# Shaping a minibinder against DarP

A phenylalanine stands out from a helix of DarP, the dual-action ribosomal maturation protein from Cellvibrionales, forming a greasy patch among charged neighbours. A 64-residue helical minibinder lies across it. Every structure and binding effect described here comes from computation, not measurement.

Target sequence: MTDSDIKNNTDNDNNEEDLVSKSQLKRDSHALQDMGSKLVEMPLGQLAKFNLPDNLKDAITEARRLKNREGKRRQLQYIGKLMRTADISFIEETLERMDHQSQTYRQHFMQLETLRDRLISQGNPVIEELMEKYPTADRQQLRNLQRQAARELELKKAPTASKKIFAYLRQLSE

Starting binder: DDEDDDEDFERLPRLLMRLYDILSDFMSSDEKKEFFKYMFDFYETGDPSAAIKFLKKIKARARQ

Here is the predicted structure of the unmutated complex.
Amino acid sequence: MTDSDIKNNTDNDNNEEDLVSKSQLKRDSHALQDMGSKLVEMPLGQLAKFNLPDNLKDAITEARRLKNREGKRRQLQYIGKLMRTADISFIEETLERMDHQSQTYRQHFMQLETLRDRLISQGNPVIEELMEKYPTADRQQLRNLQRQAARELELKKAPTASKKIFAYLRQLSE
Amino acid sequence: DDEDDDEDFERLPRLLMRLYDILSDFMSSDEKKEFFKYMFDFYETGDPSAAIKFLKKIKARARQ
């Protein structure tokens, strides 16, 4: 009996296959529109990495030109529809690869900041860690900078050695 | 001019990173990379002006 109450989806318990299908469709439409929005905000040089079909490229270019909020919203909806016929897996993989690279920059910066702070606060144990990790490091330079940075911090002076430590650690990590 | 002596060297970077985290959803991958180039410069020279100008640009775009 297919009382398939598609119109009666107050809680959708009566049609689990319909519920899953409707829920999956809504989720897919949101995901496609979100992907489209990311492509619209992307610098044009990076957009080339996606091998987009011409109709999708044209729609994205138009969305980038639009200043009117309502017009841009409609264009983003249209881009979401065009996404259904594009190579979604490739686009998604490319976005994920680029997002991973962005997180890598943040992670690298935070790691250097943490190393600097640990070096200043802990001294010799961190110097030995750095010598093991970076064989080209100059132990005497690290020790001199660490002592100066710790003294500047204690005396509440300008942290000139702290800046030099960060620059040196960046150099070593390249 | 005491602020340029960076007695608050850690507090300003933390504020900029919090602002970055708030605004990062409005940034492309290249813009996120660009922000960290400015943060590296700030940490090496003590001059935050490029990072601040960049975040103001993103904030203005996000508010339109």

That phenylalanine is the target's F109. The binder's second helix covers it and reaches the target's Y105 on one side and F166 and R170 on the other. Each variant is built on, and compared with, the working design, meaning the best one so far.

## 1. F36L

The binder's F36 rests against the target's Y105, R106 and F109. Once F36L is made, the predicted interaction is badly undermined, and the starting design stays.

The variant has no reliable binding pose. Leucine is hydrophobic but smaller and not flat, so this aromatic patch probably needs the broad face of a ring.

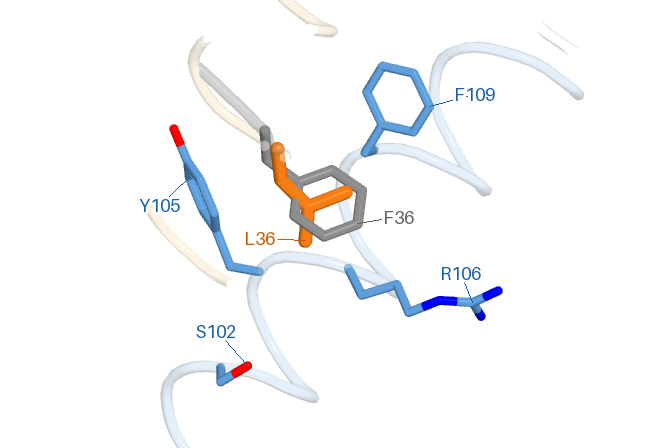
F36L beside target S102, Y105, R106 and F109, with the old side chain gray, the new one orange and target residues blue. Here and below, any dashes link polar atoms that lie close in one sampled model; only those that persist from model to model count as bonds in the text.

## 2. F40M

The binder's F40 lies among the target's H108, F109, L112, F166 and R170. The model's verdict on F40M is greatly improved binding, and this becomes the working design.

M40 keeps those neighbours except L112. The binder's D41 gains a salt bridge to target R170, and its E44 settles against the same arginine. Binder S29 gains a hydrogen bond to target Q101, while binder K32 loses its salt bridge to target D99. Flexible methionine may fit better than a rigid ring, letting the helix reseat.

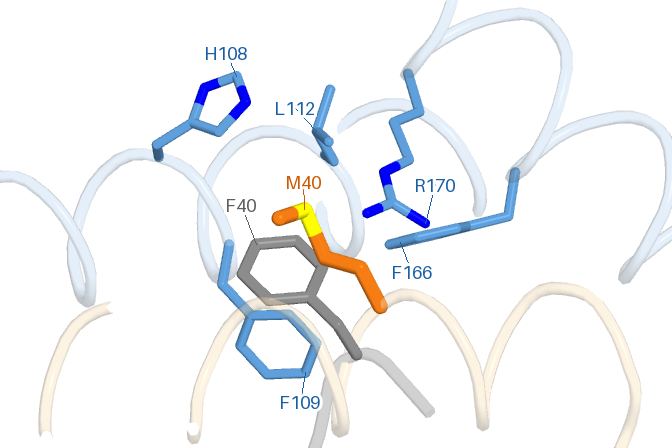
F40M among target H108, F109, L112, F166 and R170.

## 3. Y43H and A51V

The binder's Y43 touches the target's F109, E113, R116 and F166 and hydrogen-bonds to E113; binder A51 has no lasting contact. For predicted binding, the pair is inconsequential, and neither swap is kept.

H43 retains F109, F166 and the hydrogen bond but loses R116, while V51 stays clear of the target. Binder F9 picks up target K163, and the S29 hydrogen bond disappears. Histidine, another polar ring, seems to cover tyrosine's main job.

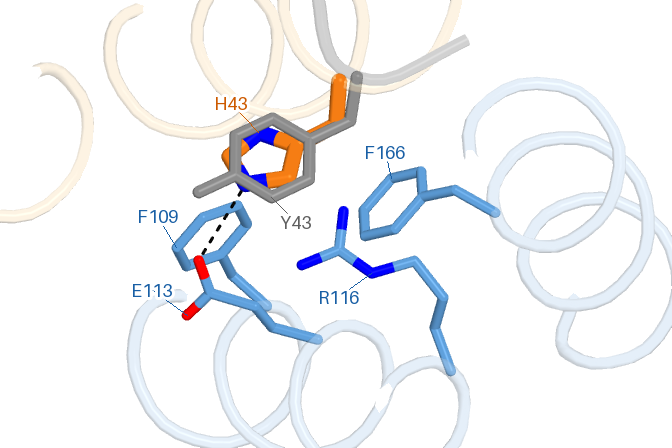
Y43H with target F109, E113, R116 and F166.

## 4. D25G

The binder's D25, on the first helix, only grazes the target's E41, M42 and P43. For the D25G variant, the predicted strength of binding persists, and the working design stands.

G25 just brushes target E41. The aspartate apparently contributes little to lose.

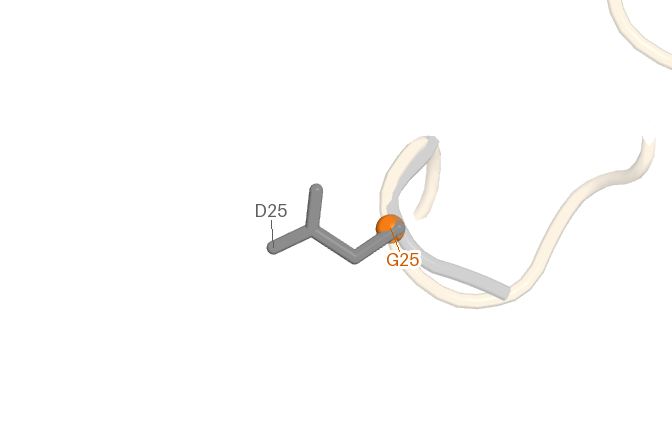
D25G, with no target residue near enough to draw.

## 5. S28T and Y43H

The binder's loop residue S28 touches target Q46, and its Y43 occupies the site between target F109, E113, R116 and F166. If both swaps are made, binding is predicted to be comparable, so neither is adopted.

T28 adds contact with target P43. H43 again gives up R116 but keeps its hydrogen bond to E113. Both swaps are conservative, which may explain the indifference.

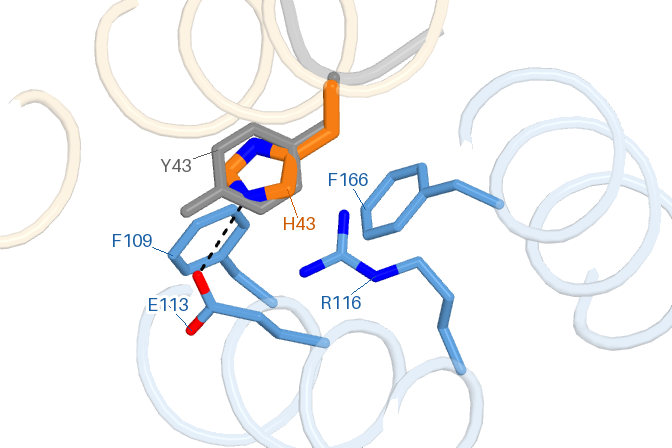
Y43H next to target F109, E113, R116 and F166.

## 6. D41E and E44D

The binder's D41 and E44 both form salt bridges with target R170, and E44 also lies against that arginine, F166 and A167. In silico, the variant's affinity declines sharply, and it is discarded.

No trustworthy pose emerges. Both charges are preserved, but one side chain lengthens and the other shortens, suggesting that reach matters around R170. Either swap, or both, could be responsible.

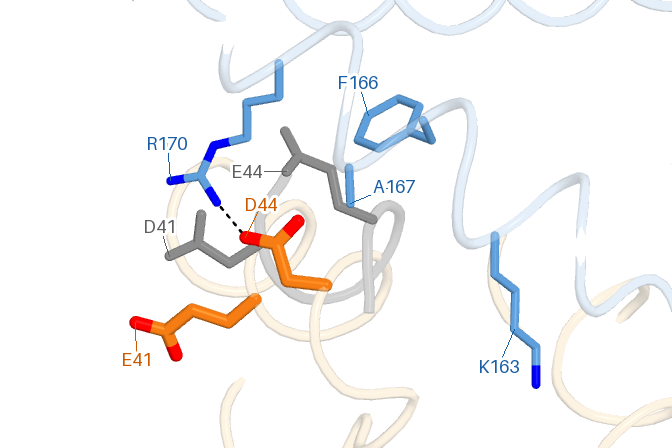
D41E and E44D near target K163, F166, A167 and R170.

## 7. F26H

The binder's F26 skims the target's E41 and P43. Once F26H is made, the modelled interaction is preserved at its previous level, and the swap is set aside.

H26 lies against target E41 and hydrogen-bonds to its side chain and backbone. Such bonds at an interface's edge may merely replace bonds to water.

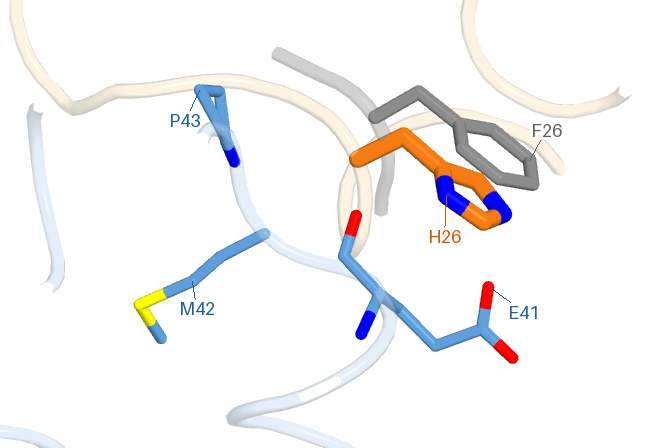
F26H beside target E41, M42 and P43.

## 8. D6Y and S29L

The binder's D6 has no lasting target contact, while its S29 hydrogen-bonds to target Q101. The model reports improved binding, and both swaps join F40M in the working design.

Y6 reaches the target's L153. L29 trades the serine's hydrogen bond for packing against target Q101, S102 and Y105, plus a backbone hydrogen bond to Q46. Each plausibly buries more nonpolar surface, but their contributions cannot be separated.

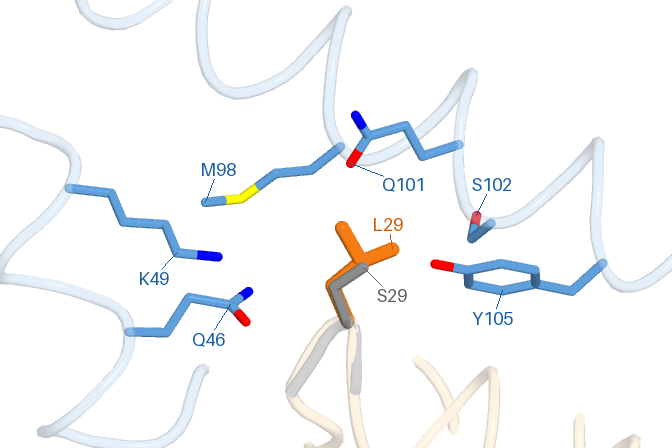
S29L among target Q46, K49, M98, Q101, S102 and Y105.

## 9. K32V and Y43H

The binder's K32 leans on target S102, and its Y43 meets target F109, E113, R116 and F166. For predicted binding, this pair is very harmful, and it is dropped.

The model cannot place the variant with confidence. Earlier variants tolerate Y43H, so suspicion falls on K32V. Short, branched valine has less reach than lysine and suits helices less well.

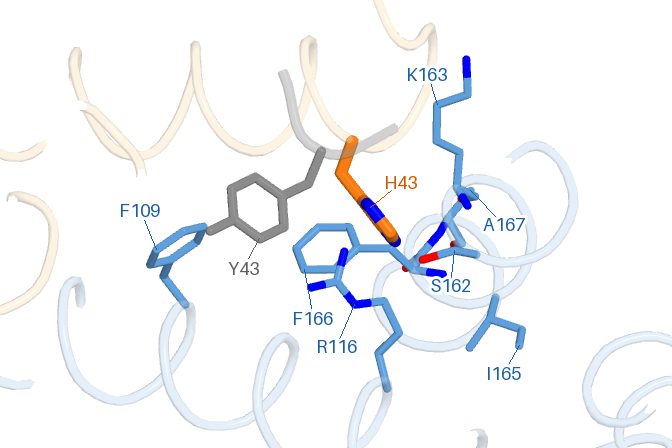
Y43H overlaid on the working design's pose, with target F109, R116, S162, K163, I165, F166 and A167.

## 10. E44K

The binder's E44 lies against target F166, A167 and R170, pairing with the arginine's charge. For the E44K variant, the predicted strength of binding shrinks drastically, and E44 stays.

No dependable pose remains. Lysine would replace the salt bridge with repulsion from R170, a likely cause of the loss.

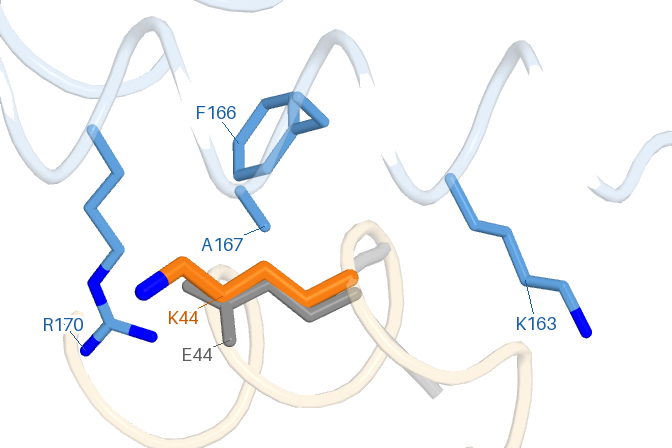
E44K overlaid on the working design's pose, with target K163, F166, A167 and R170.

## 11. Y43H

Here the only swap is at the binder's Y43, which touches target F109, E113, R116 and F166. If Y43H is made, binding is expected to be comparable, and the tyrosine is retained.

H43 keeps everything but R116, and binder M17 gains contact with target F109. The R116 contact therefore looks dispensable, and the case against K32V in variant 9 grows stronger.

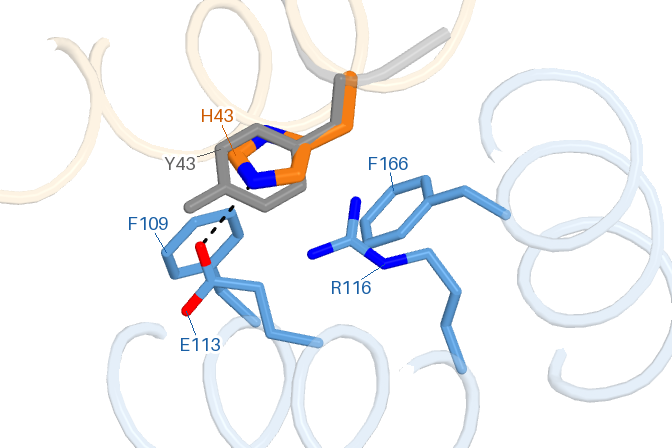
Y43H facing target F109, E113, R116 and F166.

## 12. S28T

The binder's S28 now touches both P43 and Q46 of the target. In silico, the S28T variant's affinity is on par with the working design, which stays.

T28 has the same partners, so its extra methyl group seems to find nothing useful.

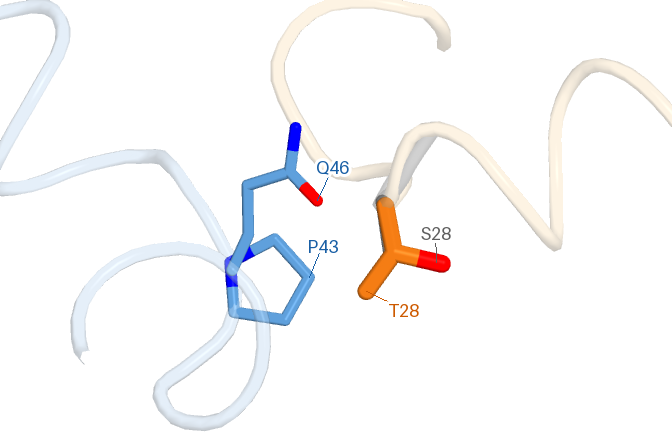
S28T beside target P43 and Q46.

## 13. F26H and Y43H

The binder's F26 now rests on target E41, while its Y43 still meets target F109, E113, R116 and F166. Once both swaps are made, the predicted interaction holds steady, and neither is carried forward.

H26 adds a hydrogen bond to the backbone of target E41, and H43 loses R116. Binder D2 gains target A158, while binder S28 slips off target P43. These peripheral shifts appear to matter little.

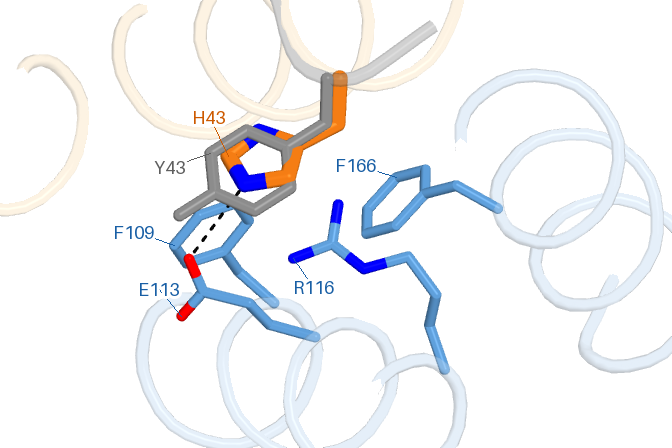
Y43H amid target F109, E113, R116 and F166.

## 14. F26H

This variant changes only the binder's F26, which lies against target E41. The model returns essentially unaltered binding, so F26 stays.

H26 keeps the contact and hydrogen-bonds to that glutamate's backbone. As in variant 7, a polar ring seems no more useful here than a nonpolar one.

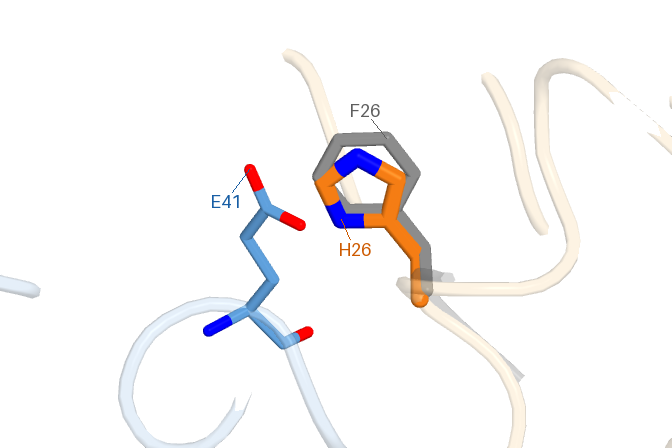
F26H against target E41.

## 15. D25G

The binder's D25 now sits close to the like-charged E41 of the target. For predicted binding, D25G makes no real difference, and it is not kept.

G25 only grazes target E41 and M42, and binder S28 loses target P43. The repulsion may be weak, or glycine's cost to the helix may offset the relief.

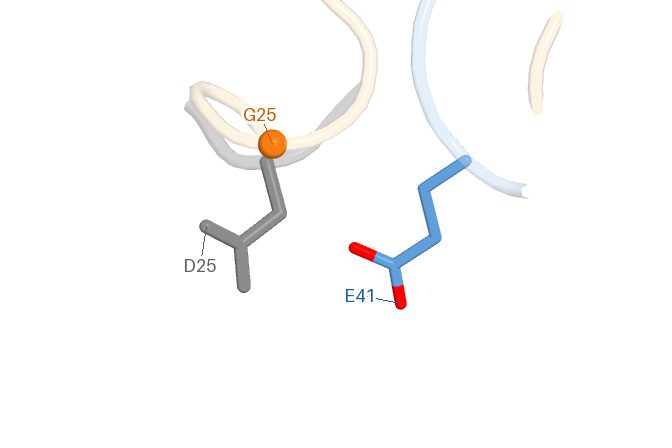
D25G near target E41.

## 16. D30E and Y43H

The binder's D30 has no lasting contact, and its Y43 touches target F109, E113, R116 and F166. For this variant, the computed strength of binding persists, leaving the working design in place.

E30 reaches target K49 to form a salt bridge, H43 again loses R116, and binder M17 meets target F109. The new bridge brings no evident gain, perhaps because water competes for it.

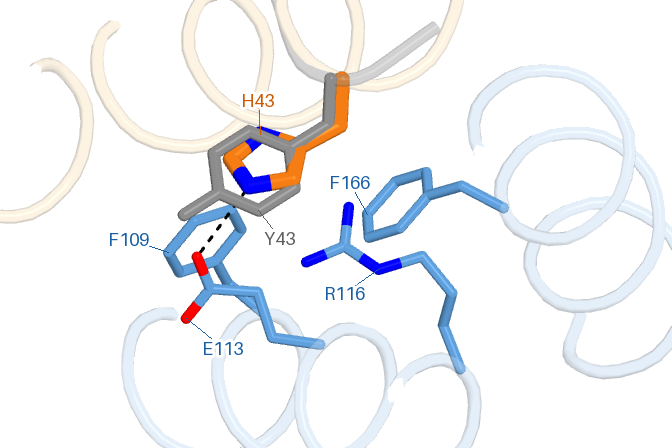
Y43H alongside target F109, E113, R116 and F166.

## What DarP wants from a binder

The best design is variant 8, carrying D6Y, S29L and F40M. It has a confidently modelled interface and is predicted to bind far better than the start.

Final binder: DDEDDYEDFERLPRLLMRLYDILSDFMSLDEKKEFFKYMMDFYETGDPSAAIKFLKKIKARARQ

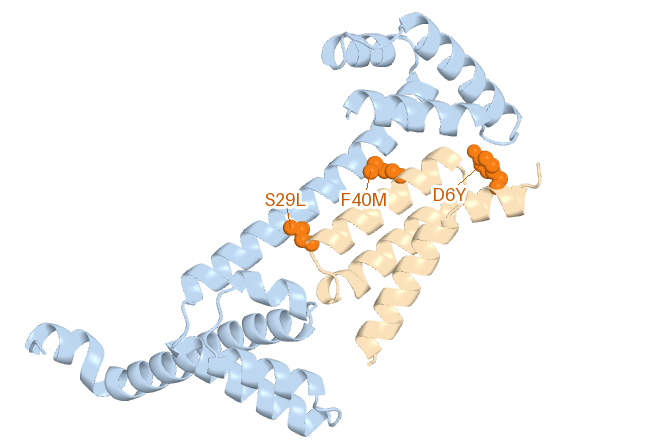
The final complex, with the target pale blue, the binder pale orange and side chains that differ from the start as orange spheres.

The predictions favor a helix that covers the target's Y105, F109 and F166 with well-fitted side chains. On the binder, that means phenylalanine over leucine at 36, methionine over phenylalanine at 40, and at 43 a ring that can hydrogen-bond to target E113, either tyrosine or histidine. They also favor binder D41 and E44 paired with target R170, and the combination of Y6 and L29 to extend nonpolar contact.

In these models, the changes to avoid are a positive charge at binder position 44, exchanging the acids at 41 and 44 together, losing the ring at 36 and, probably, valine at 32. The swaps tried at binder positions 25, 26, 28, 30 and 51 are tolerated, but extra polar contacts at the rim bring no predicted advantage.